Study guide: single changes to a nanobody against a phosphopantetheine-binding protein

The target is a phosphopantetheine-binding protein from Streptomyces, and the sequence shown may be one domain of it.

Target sequence: MELRSRPVPGGSPDARSRAPRTATERALAAIWAEVLGSAQEDRERDFFGAGGDSLLVTRVVLRARKTWDIGLTVQVVLDHPVLKDLAEQIDLMVRSAQAPAQP

Starting nanobody, the first parent, with residues numbered straight along the chain: QVKLQQSGGGLVQPGGSLRLSCAASESISIIDAIGWYRQAPGNQRELVATIYGKVLKKYADSVKGRFTISRDNAKNTVYLQMNNLEPGDTAVYYCNLEKYRFGGYDKEYWGQGTQVTVSS

In silico complex, binder last:
Amino acid sequence: MELRSRPVPGGSPDARSRAPRTATERALAAIWAEVLGSAQEDRERDFFGAGGDSLLVTRVVLRARKTWDIGLTVQVVLDHPVLKDLAEQIDLMVRSAQAPAQP
Amino acid sequence: QVKLQQSGGGLVQPGGSLRLSCAASESISIIDAIGWYRQAPGNQRELVATIYGKVLKKYADSVKGRFTISRDNAKNTVYLQMNNLEPGDTAVYYCNLEKYRFGGYDKEYWGQGTQVTVSS
């Protein structure tokens, strides 16, 4: 079975490529697209620069909480409004949530 | 390495239904993405449906309302229920797993492919 190439591979000679690079970035881009009403193909895009506002941040938070079972807050989105940065925070939160709990 | 074992598929009349399965040899984390692509002869491989995380599903416009992707975490298996099939759905269907890796690089795995043929 042949491997399917991605349009924008991570670490390629097109390192300036702005398309989402990870599953988390692509999922978050899908959430942003649903909330903002337009495709989001730029990992360096600021949510507010893409037309978001504080009300729409709440919709992003609710969708992300359901998607990844994390306690994402509005404040985290405000502190990390760029798609790639927010995706990184989500990755970190998922890793923390999967750490062994106390007995 | 993760192995993806596909099953299902076959020949069906227009309007019929099929269910595809893809079983992963390792558990699928909530940060991973798993889904289905298809390729008809002479065409490029295209996305059909993907699950991100627990509940986020993305479908190609051409299959919305007819296809449903789901997963059974206990069996590490993803399913594609295909209803109201049309001749244009004829293709080889491939399972795809995008697994998170430390360092910001995802690793991609593909199943062996399953033929779906819709014709009278």

Every structure, contact and effect on binding described here is a model's computed estimate, plausible perhaps, but not something measured in a laboratory.

1. Candidate 1 makes one change to the parent, I30→K, in CDR1 of the binder. Does a long, positively charged side chain serve better here than a greasy one? Result: candidate 1 underperforms the parent in silico, and by a wide margin. In the parent, I30 rests against W68 and D69 of the target. With K30 the model finds no placement it trusts, so the new contacts cannot be read. Lysine's charge could in principle suit D69, but the likelier problem is the loss of a greasy surface against W68. The parent keeps I30.

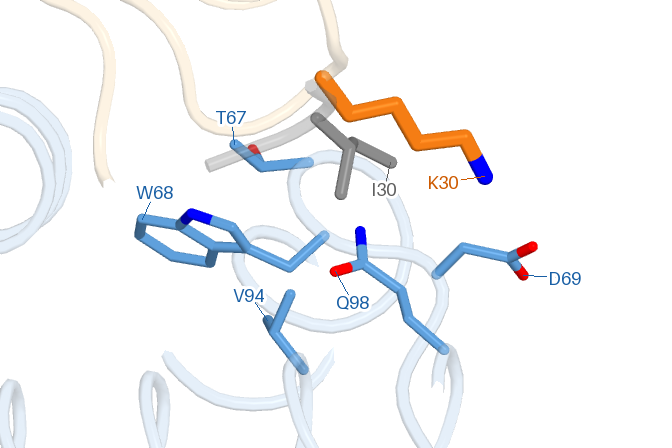
Close-up of I30→K, with the old side chain in gray, the new one in orange and target residues T67, W68, D69, V94 and Q98 in blue. Only one of the repeated predictions is pictured each time, with dashes for its possible hydrogen bonds; the discussion ignores those that don't recur across predictions.

2. Candidate 2 changes the middle of CDR2, Y52→L. Can a smaller, purely greasy side chain take over from tyrosine? Result: it is expected to be a much weaker binder than the parent. Y52 lies across A23, R26 and A27 of the target, touching both small greasy residues and a charged one. Once leucine is there, the predicted complex is too uncertain to show what replaces those contacts. Leucine is smaller and has no aromatic ring, so it probably covers this mixed surface less well. Y52 stays in the parent.

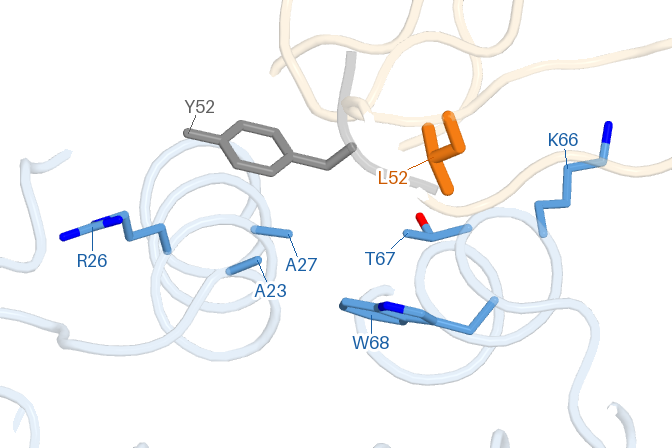
Close-up of Y52→L, with target residues A23, R26, A27, K66, T67 and W68.

3. Candidate 3 returns to CDR1 with I30→S. If lysine is too long or too charged at this position, does a small, neutral, polar residue do better? Result: no, candidate 3 also falls far below the parent in silico. The parent's I30 covers part of W68 and D69, and the model cannot place the S30 version with confidence. Serine is short and polar, so it offers little greasy surface to W68. That fits the lysine result too, since neither residue replaces isoleucine's branched, uncharged bulk. The parent is unchanged.

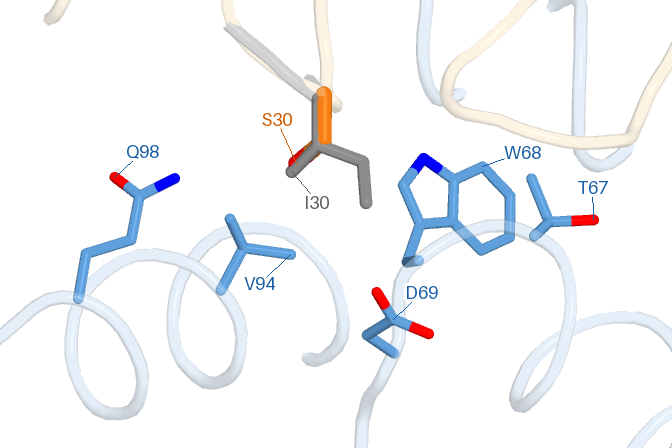
Close-up of I30→S, the variant laid onto the earlier design's pose, with target residues T67, W68, D69, V94 and Q98.

4. Candidate 4 carries Y52→D in CDR2. The target's R26 is positively charged and lies against this position, so does a negative charge help? Result: candidate 4 is predicted to bind far more weakly than the parent. Y52 touches A23, R26 and A27, whereas the model gives no dependable position for D52, and no salt bridge to R26 can be claimed. Aspartate is much smaller than tyrosine and charged, which probably leaves A23 and A27 poorly covered. Y52 remains.

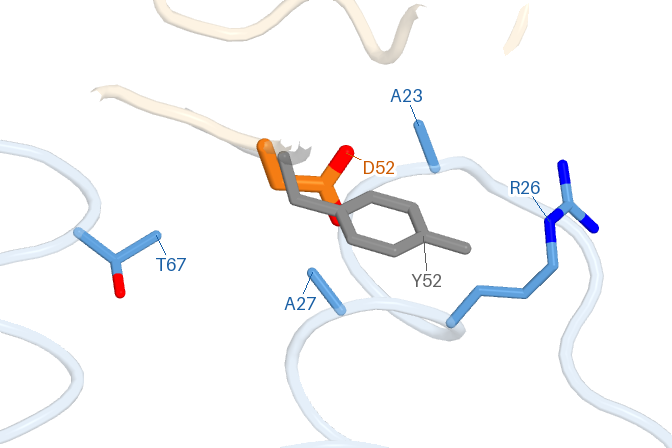
Close-up of Y52→D, the variant laid onto the earlier design's pose, with target residues A23, R26, A27 and T67.

5. Candidate 5 makes the change G53→V, next door in CDR2. Glycine has no side chain, so is there room here to add a greasy one? Result: the model ranks this candidate well below the parent. G53 only grazes T67 and W68 of the target, so few contacts are at stake, yet the V53 complex is no longer predicted with confidence. The added bulk may crowd a place where the loop runs close to the target. The parent keeps its glycine.

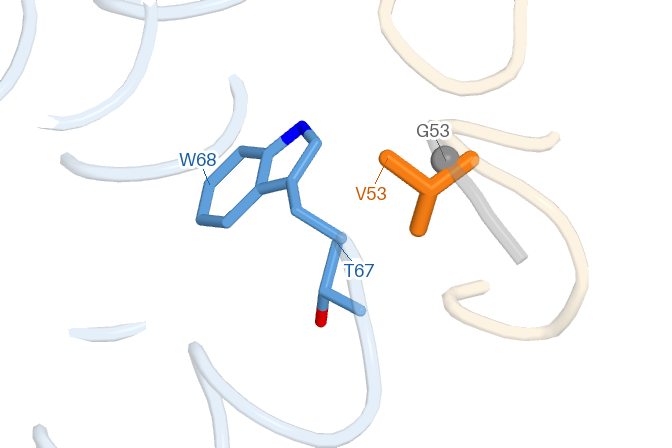
Close-up of G53→V, the variant laid onto the earlier design's pose, with target residues T67 and W68.

6. Candidate 6 changes the far end of CDR2, K58→I. In the parent, K58 has no lasting contact with the target. Is a greasy residue more useful there than a charged one? Result: candidate 6 outperforms the parent in silico. I58 now rests against A30 of the target, where K58 had done nothing steady. Isoleucine's greasy side chain is a natural partner for alanine, which plausibly accounts for part of the gain. The binder also settles into a somewhat different pose, so this one contact may not be the whole explanation. The change is carried forward, and the parent now has I58.

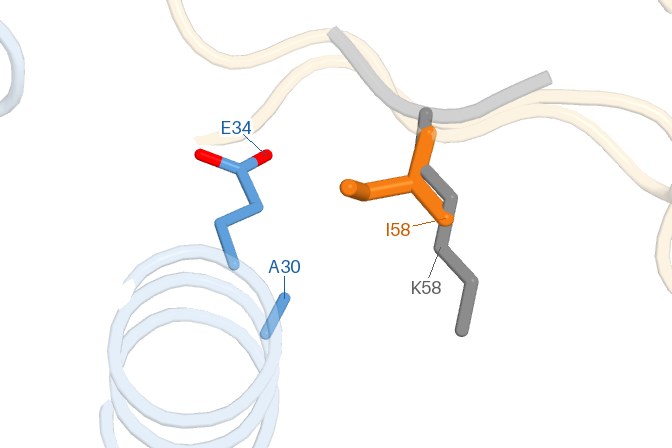
Close-up of K58→I, with target residues A30 and E34.

7. Candidate 7 tries I30→S again, this time on the new parent with I58. Does the altered pose make serine acceptable in CDR1? Result: it does not, and candidate 7 is expected to be a far weaker binder than its parent. I30 still lies on W68 and D69 in this parent, and the S30 version again lacks a trustworthy placement. The same inference holds as before: serine is too small and polar to replace the greasy cover over W68. I30 is retained.

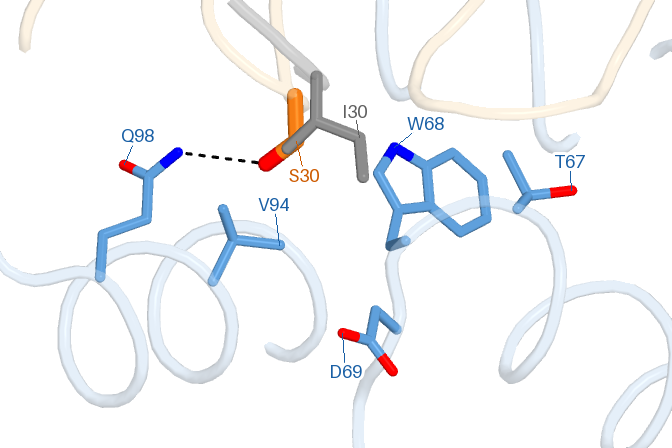
Close-up of I30→S on the parent with I58, with target residues T67, W68, D69, V94 and Q98.

8. Candidate 8 makes the change L56→P in CDR2. Both residues are largely greasy, so can proline stand in for leucine? Result: candidate 8 underperforms by a large margin in the model's ranking. L56 sits among A27, I31 and T67 of the target, a mostly greasy setting that suits it. With P56, no reliable arrangement emerges. Proline's ring restricts the backbone, so the loop may no longer hold the shape that the neighboring contacts need. The parent keeps L56.

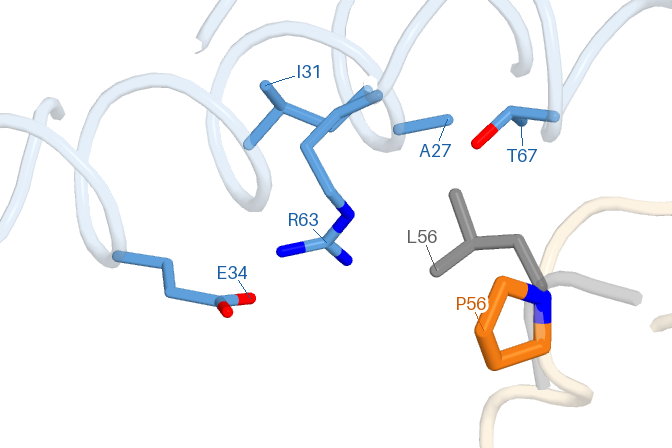
Close-up of L56→P, with target residues A27, I31, E34, R63 and T67.

9. Candidate 9 moves to CDR3 with E98→L. In the current parent, E98 forms a salt bridge with the target's R26 and touches A23. Is it worth giving up that charge pairing for a greasy side chain? Result: candidate 9 is expected to be a stronger binder than the parent. L98 keeps touching A23 and now lies against R26 without the salt bridge. Leucine can pack on both alanine and the carbon-rich part of arginine, which may repay the lost charge pairing. The pose shifts as well: I30 gains V94 but loses D69, and A33 gains A23, so the improvement cannot be assigned to L98's own contacts alone. L98 joins I58 in the parent.

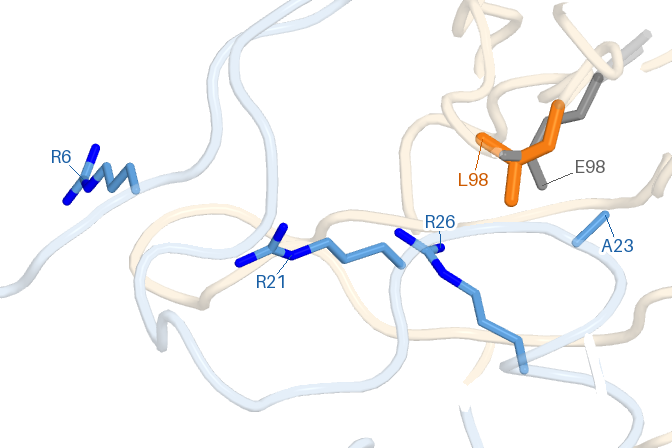
Close-up of E98→L, with target residues R6, R21, A23 and R26.

10. Candidate 10 tests Y52→W in CDR2. Tryptophan is aromatic like tyrosine, but larger. Is an aromatic ring enough? Result: apparently not, as candidate 10 ranks far below the parent. Y52 touches A23, R26 and A27, and the model cannot settle where W52 should go. Tryptophan's greater bulk may not fit the space that tyrosine fills. Together with the leucine and aspartate results, this suggests that size matters here in both directions. Y52 stays.

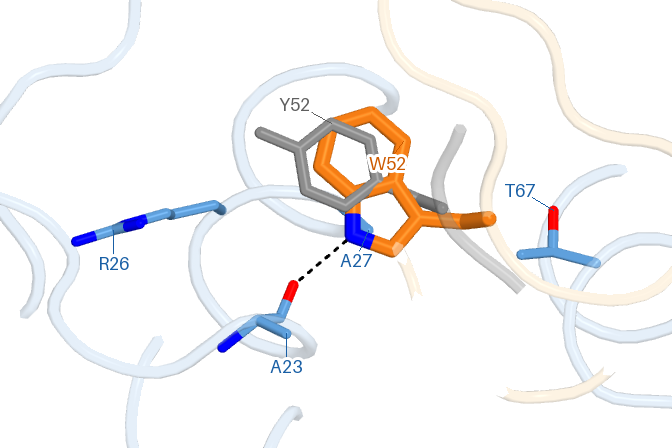
Close-up of Y52→W, with target residues A23, R26, A27 and T67.

11. Candidate 11 makes the change Y52→E at the same position. Glutamate is longer than aspartate, so can it bring a negative charge to R26 more successfully? Result: candidate 11 is also predicted to be a much weaker binder. The parent's contacts with A23, R26 and A27 have no dependable counterpart in the E52 model. A flexible, charged chain probably covers the two alanines less well than tyrosine, whatever it might offer R26. The parent does not change.

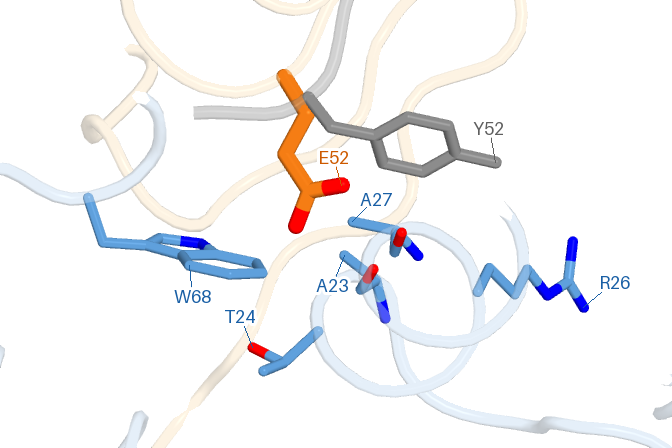
Close-up of Y52→E, the variant laid onto the earlier design's pose, with target residues A23, T24, R26, A27 and W68.

12. Candidate 12 carries S29→L in CDR1, beside the important I30. Would extra greasy surface at the edge of this loop add to the interface? Result: candidate 12 underperforms the parent heavily in silico. S29 makes only slight contact with the target's Q98, and the L29 complex is not predicted with confidence. Leucine is bulkier than serine and a poor match for a polar glutamine, but so slight a contact does not really explain so large a drop. S29 remains in the parent.

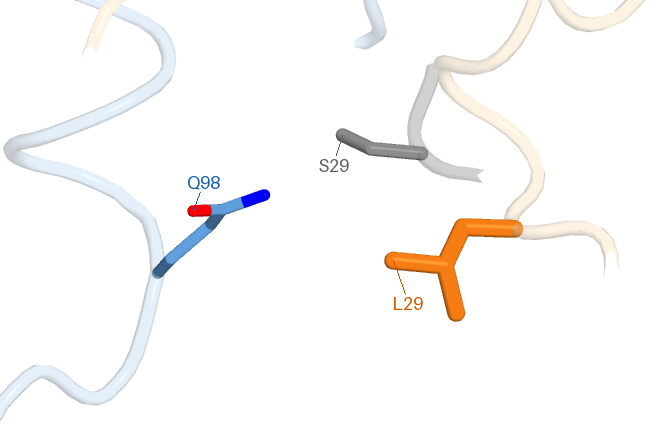
Close-up of S29→L, with target residue Q98.

13. Candidate 13 reverses a charge late in CDR3, E108→R. In the starting nanobody E108 pairs with R6 of the target, but in the current parent it has no steady contact. Does that make it free to change? Result: no, candidate 13 is expected to bind far more weakly. The model places R108 near the target's R26, and the pose shifts. Two positive charges close together repel, which is a reasonable explanation for at least part of the loss. The parent keeps E108.

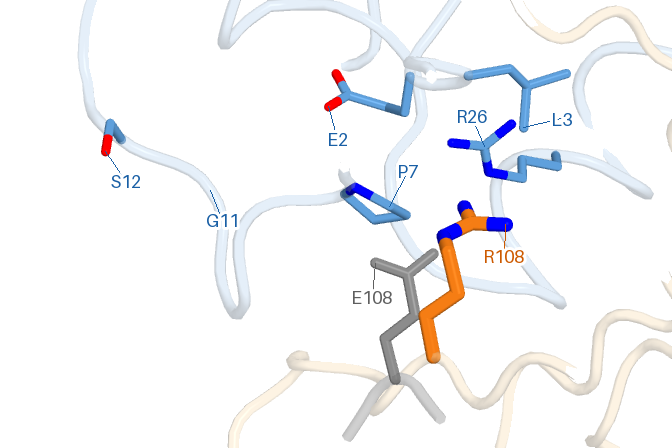
Close-up of E108→R, with target residues E2, L3, P7, G11, S12 and R26.

14. Candidate 14 makes the change D106→L, also in CDR3. The aspartate touches T22 and its side chain hydrogen-bonds to the backbone of A23. Can greasy contact make up for that bond? Result: candidate 14 falls far short of the parent in the predictions. L106 touches R21 and T22, so contact is not lost, but the hydrogen bond to A23 is. Leucine's side chain cannot form one, and this is the likeliest cost. Y100 also moves from D91 to T22, which may contribute. D106 is kept.

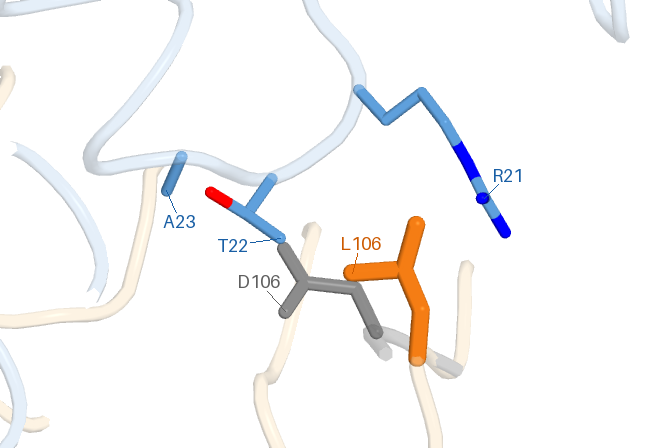
Close-up of D106→L, with target residues R21, T22 and A23.

15. Candidate 15 revisits the CDR2 glycine with G53→T. Threonine is about as large as valine but carries a polar hydroxyl group. Does polarity rescue a side chain here? Result: candidate 15 is predicted to be a much weaker binder than the parent. G53 barely meets T67 and W68, and T53 leaves the model without a confident complex, as V53 did. Since a greasy and a polar residue both do badly, the shared added bulk is the more likely problem. Glycine stays.

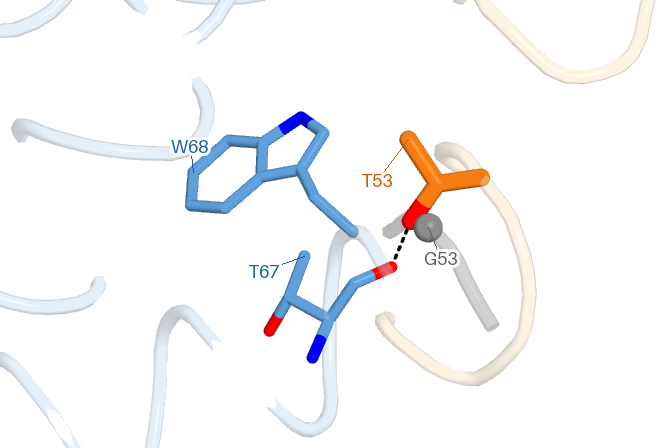
Close-up of G53→T, with target residues T67 and W68.

16. Candidate 16 makes a subtle change in CDR1, I31→L. The two side chains have the same atoms, branched differently. Can that matter? Result: yes, candidate 16 outperforms the parent in silico. I31 touches V94 in the parent, while L31 reaches both V94 and D91. L98 also gains contact with T22. Leucine's different branching probably lets it spread over more of this surface while staying greasy. The change is carried forward, so the parent now has L31, I58 and L98.

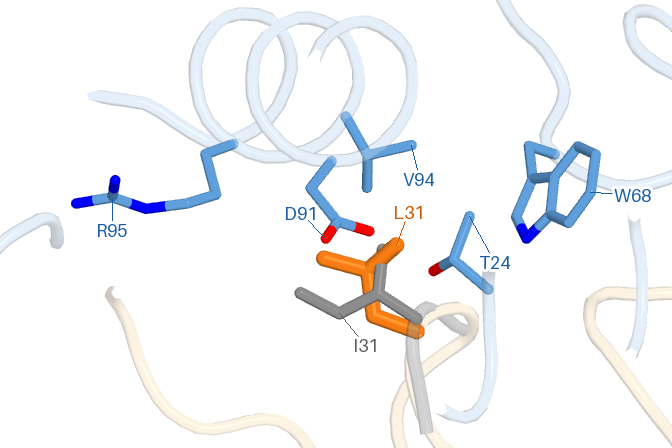
Close-up of I31→L, with target residues T24, W68, D91, V94 and R95.

17. Candidate 17 changes K54→L in CDR2. K54 forms a salt bridge with D69 of the target, and its backbone hydrogen-bonds with the backbone of T67. Can a greasy residue replace it? Result: candidate 17 is expected to be a far weaker binder. No trustworthy contacts can be read for L54. Leucine has no charge to pair with D69, so losing the salt bridge is the plainest likely cause. K54 stays in the parent.

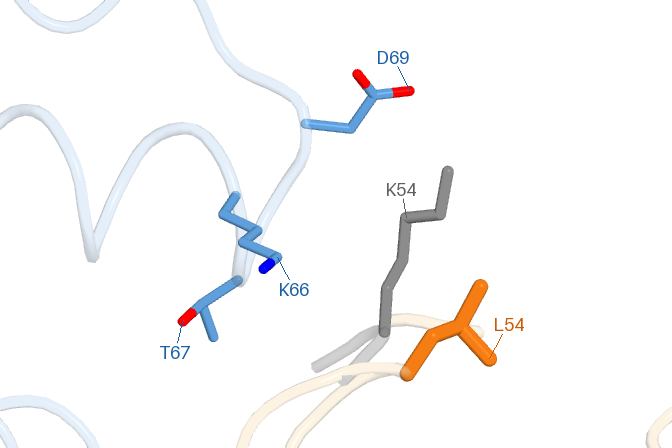
Close-up of K54→L, the variant laid onto the earlier design's pose, with target residues K66, T67 and D69.

The best design overall is candidate 16, which joins K58→I, E98→L and I31→L and is predicted to be a far stronger binder than the starting nanobody.

Final sequence: QVKLQQSGGGLVQPGGSLRLSCAASESISILDAIGWYRQAPGNQRELVATIYGKVLKIYADSVKGRFTISRDNAKNTVYLQMNNLEPGDTAVYYCNLLKYRFGGYDKEYWGQGTQVTVSS

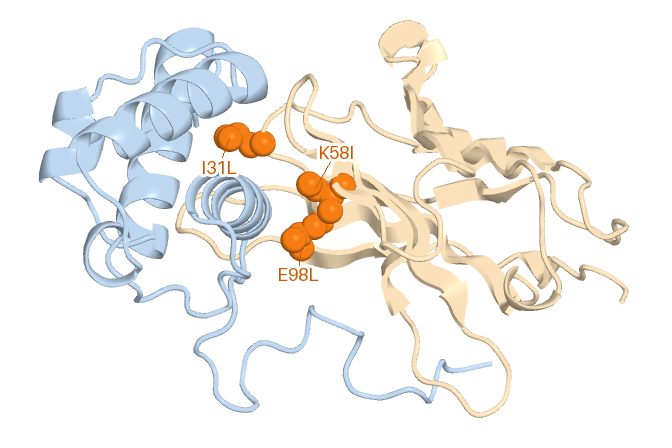
The whole final complex, with the target in pale blue, the binder in pale orange and the side chains that differ from the start as orange spheres.

What does this target want from a binder? The predictions favor greasy side chains at a few exact places, held among well-matched polar contacts. In CDR1, position 30 needs a greasy residue against W68, as lysine and serine both do badly, and position 31 favors leucine over isoleucine beside D91 and V94. In CDR2, tyrosine at 52 outranks leucine, tryptophan, aspartate and glutamate over A23, R26 and A27, so neither charge nor an aromatic ring alone is enough. Position 53 favors glycine, and position 54 favors a lysine to pair with D69. Leucine at 56 suits A27, I31 and T67; only proline was tried there, so other greasy residues remain open.

Isoleucine at 58, against A30, and leucine at 98, against T22, A23 and R26, are both favored, though the pose moved with each change and their own share of the gain is uncertain. Position 106 favors an aspartate that can hydrogen-bond to the backbone of A23. The things to avoid are added bulk at 53, leucine at 29, and a positive charge at 108, where R26 may be close. A residue with little visible contact is not always free to change: replacing K58 helps in the model, while replacing S29, G53 or E108 in the ways tried here is costly.